# Minibinder design against a bacterial CopY family transcriptional regulator

Target sequence: MSSEAKGLSRREREILEALYRLGRASAVEIREEMESPPSNTAVRTLLTILVDKGHVRFAQEGAKYIYEPVVPRDEMAKNVISGVVDTFFGGSIERVVATLVNSQESKLSDEQISRLEKIIEQAKREGK

Starting minibinder: NDDDDDELLLFVELVFKLLATLISATRRAVARDGSDASRRAFNAASEYFFFFYAFYRSQPRLRRRSRRLPRRFRLLYRFAFQ

In silico complex, binder last:
């Protein structure tokens, strides 16, 4: 079992959050966005780790590298929802709905049920 | 526009409810059997929660209203990643 099974480190998460706020940024710009950042060298090392993990990509623009999230901010919600449905529910939206309806954590409100119904209805109209 | 923001916030809350349910269920599975499969499932649920929470915090419209996210989800983020 490697440390990768634990997920992202605290500093890796802080860099990703900064990068999502910036969209596209140099390592210096990312560091400046962080609240109590580590050294410039540490930020560059962490960015390399995030690239290796597939969360960040970069391109050279002039004399410096510009970093961006592999999954763009405006696609993140869809990516998470798709990943959850595939990983935990075998691709079945019905099982997702059943889980939410039967959850002991929180009871669904009538408004939340109505929202789920609208999402399903819209997907049917769009042939999804 | 306030109606559009409220609709988006309700959607975000539904997704957080789903993720919280998955984190709780997978945490219980880890406690029950301690298997590598259970730990991988818990880690996956936790990472999906992190990415969705990061999305939520990064949205310009939602940053204006971020104080409306229920306290339990803010605490879950801190608990999961402390």
């Amino acid at each position: 079992m490697s440390s990768e099974a634990k997920g992202l480190s605290r500093r890796e998460r802080e860099i990703l959050e900064a990068l999502y706020r910036l969209g596209r940024a140099s390592a210096v710009e990312i560091r400046e966005e962080m609240e109590s950042p580590p050294s410039n060298t540490a930020v560059r090392t962490l960015l390399t780790i995030l690239v290796d993990k597939g969360h960040v990509r970069f391109a050279q623009e002039g004399a410096k590298y510009i970093y961006e999230p592999v999954v763009p901010r405006d696609e993140m919600a869809k990516n998470v929802i798709s990943g959850v449905v595939d990983t935990f529910f075998g691709g079945s939206i019905e099982r997702v709905v059943a889980t939410l309806v039967n959850s002991q954590e929180s009871k669904l409100s009538d408004e939340q049920i109505s929202r789920l119904e609208k999402i399903i209805e819209q997907a049917k109209r769009e042939g999804k | 526009n306030d109606d559009d923001d409220d609709e988006l916030l309700l959607f975000v809350e539904l997704v957080f409810k789903l993720l919280a349910t998955l984190i709780s269920a997978t945490r219980r599975a880890v406690a029950r059997d301690g298997s590598d499969a259970s730990r991988r499932a818990f880690n996956a649920a936790s990472e999906y929660f992190f990415f969705f929470y990061a999305f939520y915090r990064s949205q310009p419209r939602l940053r204006r209203r971020s104080r409306r996210l229920p306290r339990r989800f803010r605490l879950l983020y801190r608990f999961a990643f402390q």

All structures here are computed models, and every effect on binding is a prediction rather than a measurement.

## Round 1: L14N and F81Y

With L14N and F81Y, predicted binding was weaker. Binder Leu14, in helix 1, had rested against target Gln112 and Leu116, whereas Asn only grazed target Leu100. Binder Tyr81, in helix 4, still lay against target Arg13 but lost the backbone hydrogen bond. The pose shifted and helix 1 lost hydrogen bonds, perhaps because the small polar Asn supported it poorly. The starting design remained the running best.

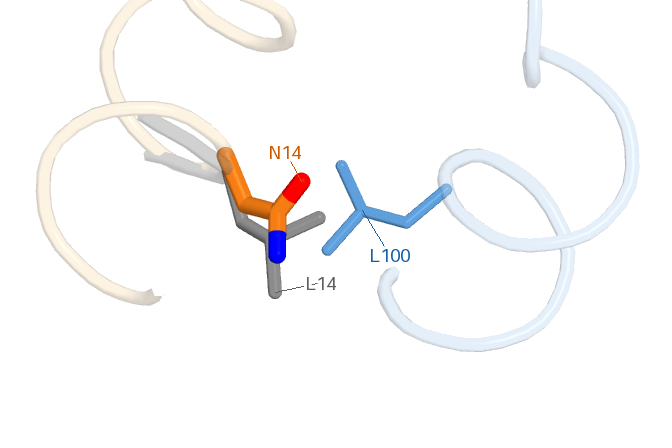
L14N near target Leu100, with the old binder overlaid on the new pose, the old side chain gray, the new one orange and target residues blue. Each close-up shows one of several predicted models, with close polar atoms joined by dashes; the text counts only contacts that most of the models share.

## Round 2: L18Y and A41Q

L18Y and A41Q made the design far less likely to bind, by the model, and were dropped. Binder Leu18 had nestled among target Val84, Phe89, Val96, Thr99 and Leu100, while binder Ala41, in helix 2, just brushed target Phe88. The mutant could not be placed reliably. Tyr may have been too bulky and polar for that largely hydrophobic pocket, though Gln could also have contributed.

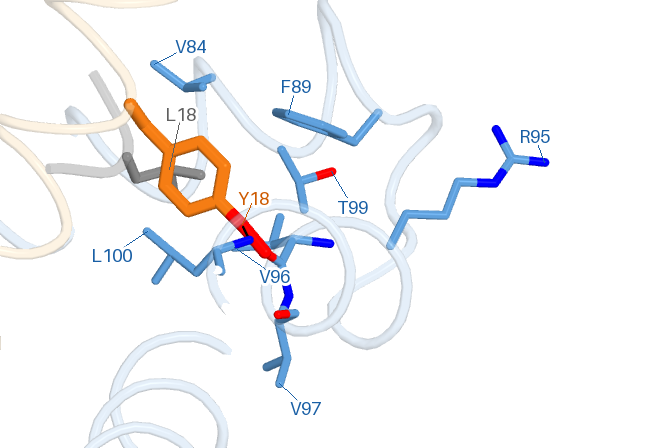
L18Y among target Val84, Phe89, Val96, Thr99 and Leu100.

## Round 3: E13D and R72A

E13D and R72A left predicted binding essentially unchanged. Binder Asp13 formed a hydrogen bond with target Gln112, which Glu had only skimmed, and Ala72 gave up the arginine's faint contact with target Ser106. Binder Ser24 lost its hydrogen bond to target Glu105, so small gains and losses may have cancelled. Neither mutation was kept.

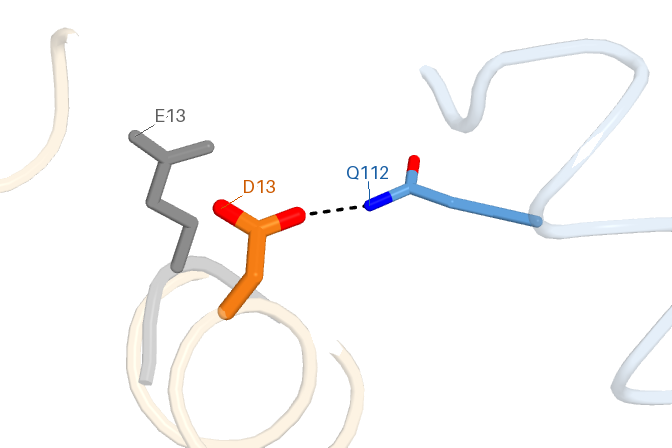
E13D beside target Gln112.

## Round 4: L10F and A54S

L10F and A54S were predicted to improve binding. Binder Leu10 had made no lasting contact, but Phe reached target Gln112, Arg115, Leu116 and Ile119. Binder position 54 stayed at the fringe of target Glu17, and binder Asn43 and Glu47 picked up contacts with target Gly7 and Leu8, respectively. The ring's new nonpolar packing seemed the likeliest cause, although it was not tested alone. Both mutations entered the running best.

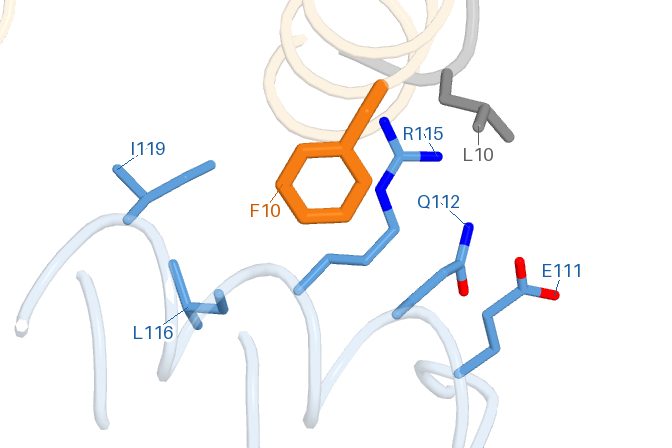
L10F with target Gln112, Arg115, Leu116 and Ile119.

## Round 5: Y48A and F50I

Predicted binding was sharply reduced by Y48A and F50I, both in helix 2. Binder Tyr48 had covered target Val80, Gly83, Val84 and Phe88, with hydrogen bonds to Thr87 and the Gly83 backbone; Ala scarcely reached the valines. Binder Phe50 had spanned target Leu8, Arg13, Leu16 and Glu17, while Ile only grazed Glu17. The pose moved, and the smaller side chains probably left both surfaces poorly covered. The pair was discarded.

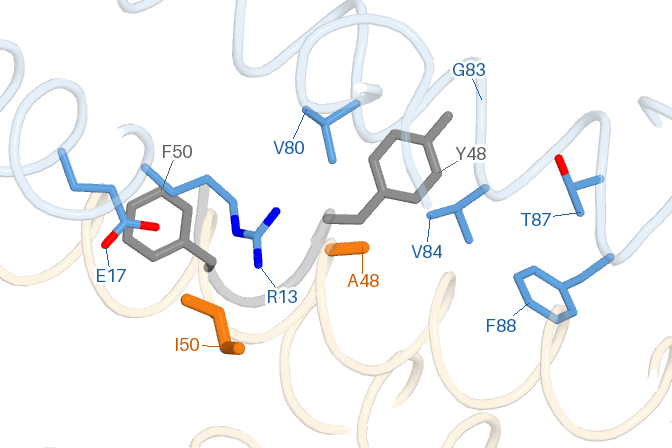
Y48A and F50I with target Arg13, Glu17, Val80, Gly83, Val84, Thr87 and Phe88.

## Round 6: Y77D and F81V

Y77D and F81V were predicted to be very harmful and were not kept. In the running best, neither of these helix 4 positions held a persistent target contact, and the replacements made none, so direct contacts did not explain the result. The pose shifted, with binder Asn43 losing its hold on target Ala5 and Gly7. The aromatic residues may have been supporting the binder's own fold.

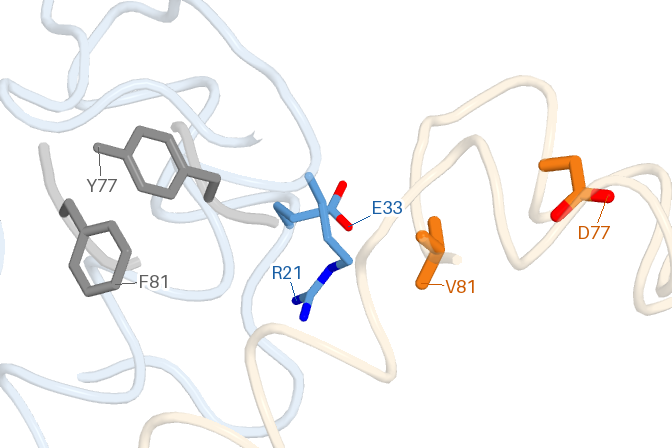
Y77D and F81V with target Arg21 and Glu33, the old binder overlaid on the new pose.

## Round 7: R28E and S54N

R28E and S54N were predicted to be harmless but brought no gain. Reversing the charge at binder position 28 removed a salt bridge to target Glu105, and binder Asn54, like Ser, hardly met target Glu17. The salt bridge therefore appeared dispensable, as solvent-exposed ion pairs often are. The running best stayed the same.

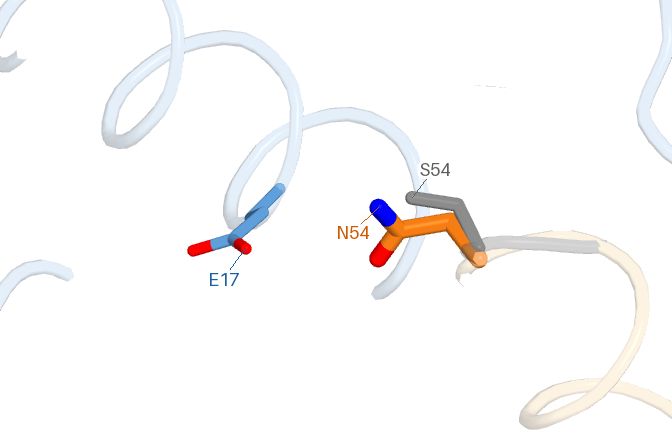
S54N near target Glu17.

## Round 8: E47L and Y48T

After E47L and Y48T, predicted binding was far weaker, and both were set aside. Binder Glu47 had leaned on target Leu8, next to the broad contact of binder Tyr48 with the target helix from Val80 to Phe88. No dependable pose emerged. Thr has a hydroxyl but lacks the ring and reach of Tyr. Together with round 5, this suggested that Tyr48 mattered, though neither round changed it alone.

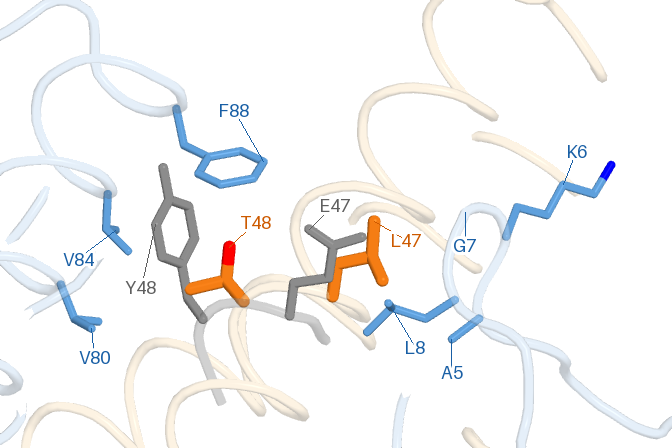
E47L and Y48T with target Lys6, Gly7, Leu8, Val80, Val84 and Phe88.

## Round 9: F50M and F52M

F50M and F52M made little difference to predicted binding. Binder Met50 retained only target Arg13 from the patch that Phe had covered, and binder Met52 kept target Val80 but lost Ala77. In a shifted pose, binder Asp5 and Glu7 formed salt bridges with target Arg73 and Lys78, respectively. These may have offset the lost packing, with flexible Met preserving some nonpolar contact. The mutations were not carried forward.

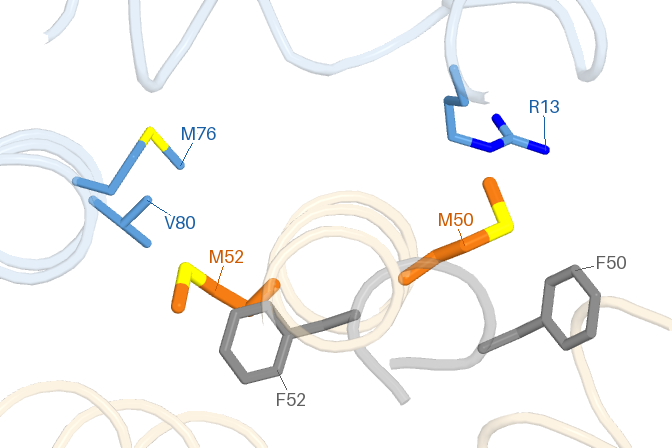
F50M and F52M with target Arg13, Met76 and Val80, the old binder overlaid on the new pose.

## Round 10: F51R and S58N

F51R and S58N were predicted to impair binding severely. Binder Phe51 had sat among target Leu8, Leu16, His55 and Met76, whereas Arg lay against Met76 and Val80. Binder Asn58 added contacts with target Tyr20 and Arg21 and a backbone hydrogen bond to Arg73. Trading a ring for a charge in a mostly nonpolar site probably outweighed those gains, and the pair was dropped.

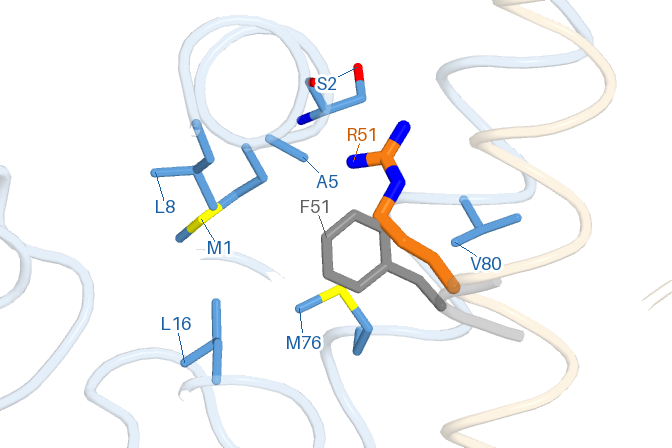
F51R with target Leu8, Leu16, Met76 and Val80.

## Round 11: A45E and F52D

The design carrying A45E and F52D was much less likely to bind, by the model. Binder Ala45 had touched target Phe88, and binder Phe52 had covered target Ala77 and Val80. The mutant's placement was uncertain. Both mutations put carboxylates where nonpolar surfaces had met, and these are costly to strip of water, so either could have been responsible. Neither was retained.

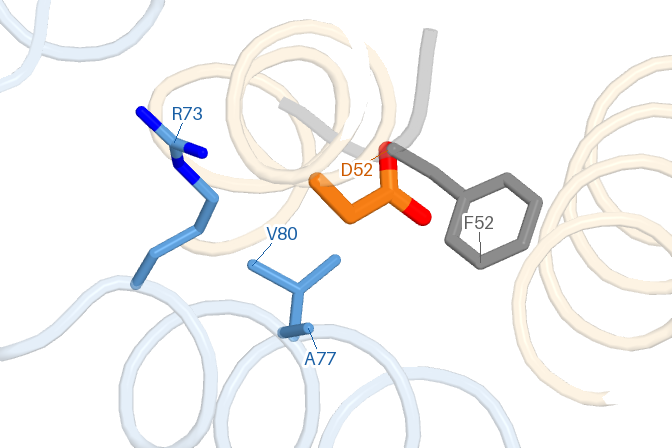
F52D near target Arg73, Ala77 and Val80.

## Round 12: E13I and F50M

E13I and F50M reduced predicted binding and were discarded. Binder Glu13 formed a hydrogen bond with target Gln112 in the running best, which the Ile side chain could not do. Binder Met50 again held only target Arg13, and binder contacts with target Gly7 and Leu8 faded. Since F50M had been tolerated in round 9, the decline may have reflected the lost hydrogen bond or the absence of that round's new salt bridges.

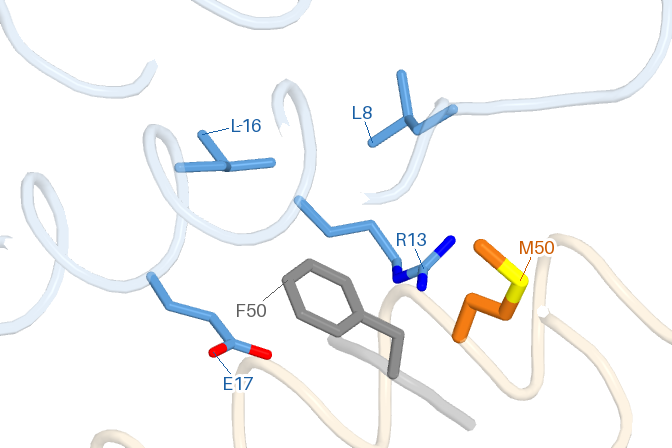
F50M with target Leu8, Arg13, Leu16 and Glu17.

## Round 13: A20R and T21I

Predicted binding became far stronger with A20R and T21I. Binder Ala20 had made no stable contact, while the long Arg side chain formed a hydrogen bond to the backbone of target Glu105. Binder Ile21 gave up the threonine's hydrogen bond to target Ser103 but packed more broadly, against Thr99, Ser103 and Ser106. Binder Leu18 also gained contact with target Val84. The pair may have seated helix 1 more snugly, and both joined the running best.

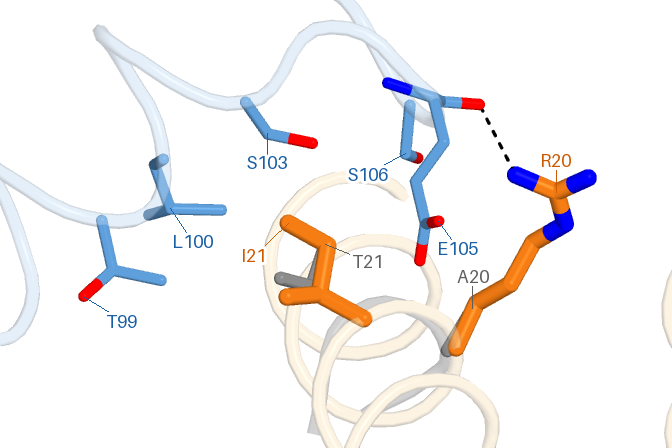
A20R and T21I with target Thr99, Ser103, Glu105 and Ser106.

## Round 14: F10E and K17E

F10E and K17E were predicted to be strongly harmful. Binder Glu10 made a salt bridge with target Arg115 but lost the ring's contacts with Gln112, Leu116 and Ile119. Binder Glu17, like Lys, touched target Leu108 and hydrogen-bonded to the Lys107 backbone. The salt bridge was probably a poor substitute for nonpolar packing, although the charge reversal at position 17 may also have hurt. The running best was unchanged.

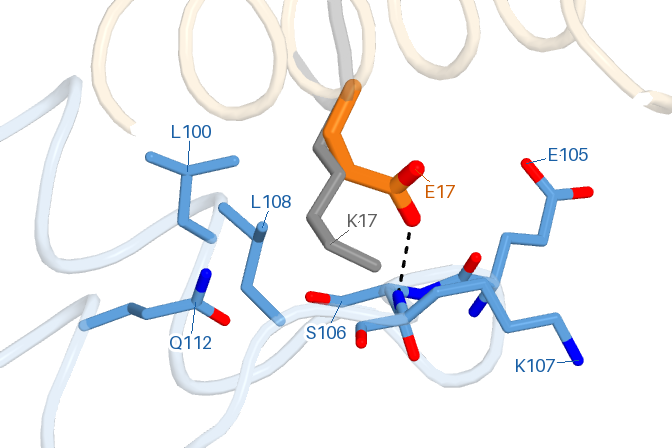
K17E with target Glu105, Ser106, Lys107, Leu108 and Gln112.

## Round 15: S54L and F55W

With S54L and F55W, predicted binding improved. Binder Ser54 had no consistent contact by this point, whereas Leu reached target Glu17, Tyr20 and Met76. Binder Trp55 lay on target Met76 and Ala77, as Phe had. Leu seemed to fill space that Ala, Ser and Asn had left open, though the larger Trp ring may have helped too. Both were carried into the running best.

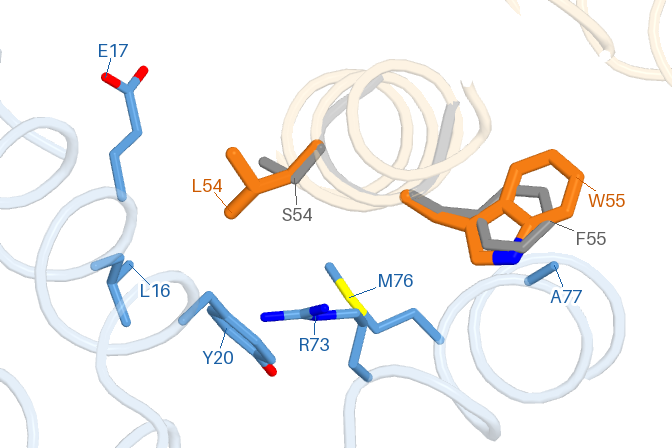
S54L and F55W with target Glu17, Tyr20, Met76 and Ala77.

## Round 16: N43R and F81W

Predicted binding stayed about level after N43R and F81W. Binder Arg43 kept the contacts with target Ala5 and Gly7 and added packing and a backbone hydrogen bond at Lys6. Binder Trp81 reached target Leu8 as well as Arg13, while binder Glu47 traded a hydrogen bond to target His55 for one to the Leu8 backbone. Extra contacts near the target's possibly mobile N-terminus may have been worth little. Neither mutation was kept.

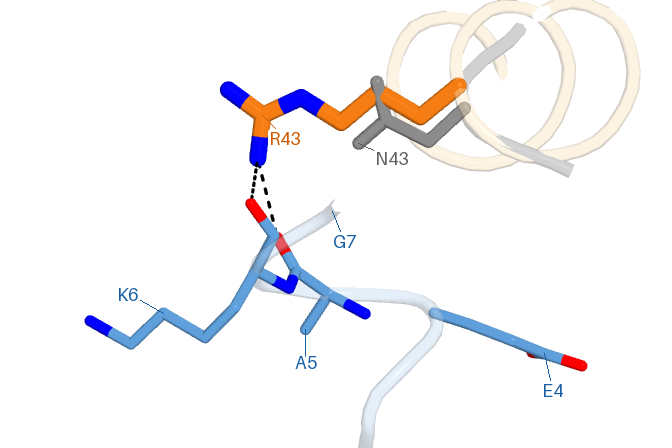
N43R with target Glu4, Ala5, Lys6 and Gly7.

## The final design

The overall best came from round 15 and differed from the start by L10F, A20R, T21I, S54L and F55W. Its predicted binding was far stronger, and its interface was modelled with confidence.

Final sequence: NDDDDDELLFFVELVFKLLRILISATRRAVARDGSDASRRAFNAASEYFFFFYLWYRSQPRLRRRSRRLPRRFRLLYRFAFQ

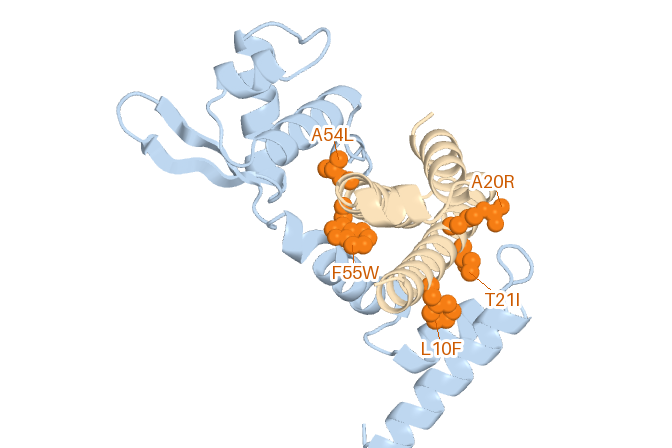
The final complex, with the target pale blue, the binder pale orange and side chains that differ from the start as orange spheres.

## What the target wants from a binder

The predictions favored broad nonpolar packing from two binder helices, with the caveat that mutations were always tested in pairs. On helix 1, they favored Phe10 against target Leu116 and Ile119, Leu at position 14, and Leu18 in the pocket around target Val84, Phe89, Val96 and Leu100. Binder Arg20 and Ile21 suited the target stretch from Thr99 to Ser106, supplying a hydrogen bond to its backbone and close packing.

On helix 2, the models favored Tyr48 for packing and hydrogen bonding between target Val80 and Phe88. They also favored aromatics at binder positions 50, 51, 52 and 55, plus Leu54, over the surface around target Leu8, Leu16, Tyr20, Met76, Ala77 and Val80. Met at both 50 and 52 was tolerated in a shifted pose. Aromatics at binder positions 77 and 81 appeared worth keeping despite limited target contact.

The predictions argued against charges at binder positions 10, 45, 51 and 52, a small side chain at 48, and a bulky polar one at 18. Peripheral salt bridges and extra contacts with the target's N-terminus appeared to count for less than filling its nonpolar surfaces.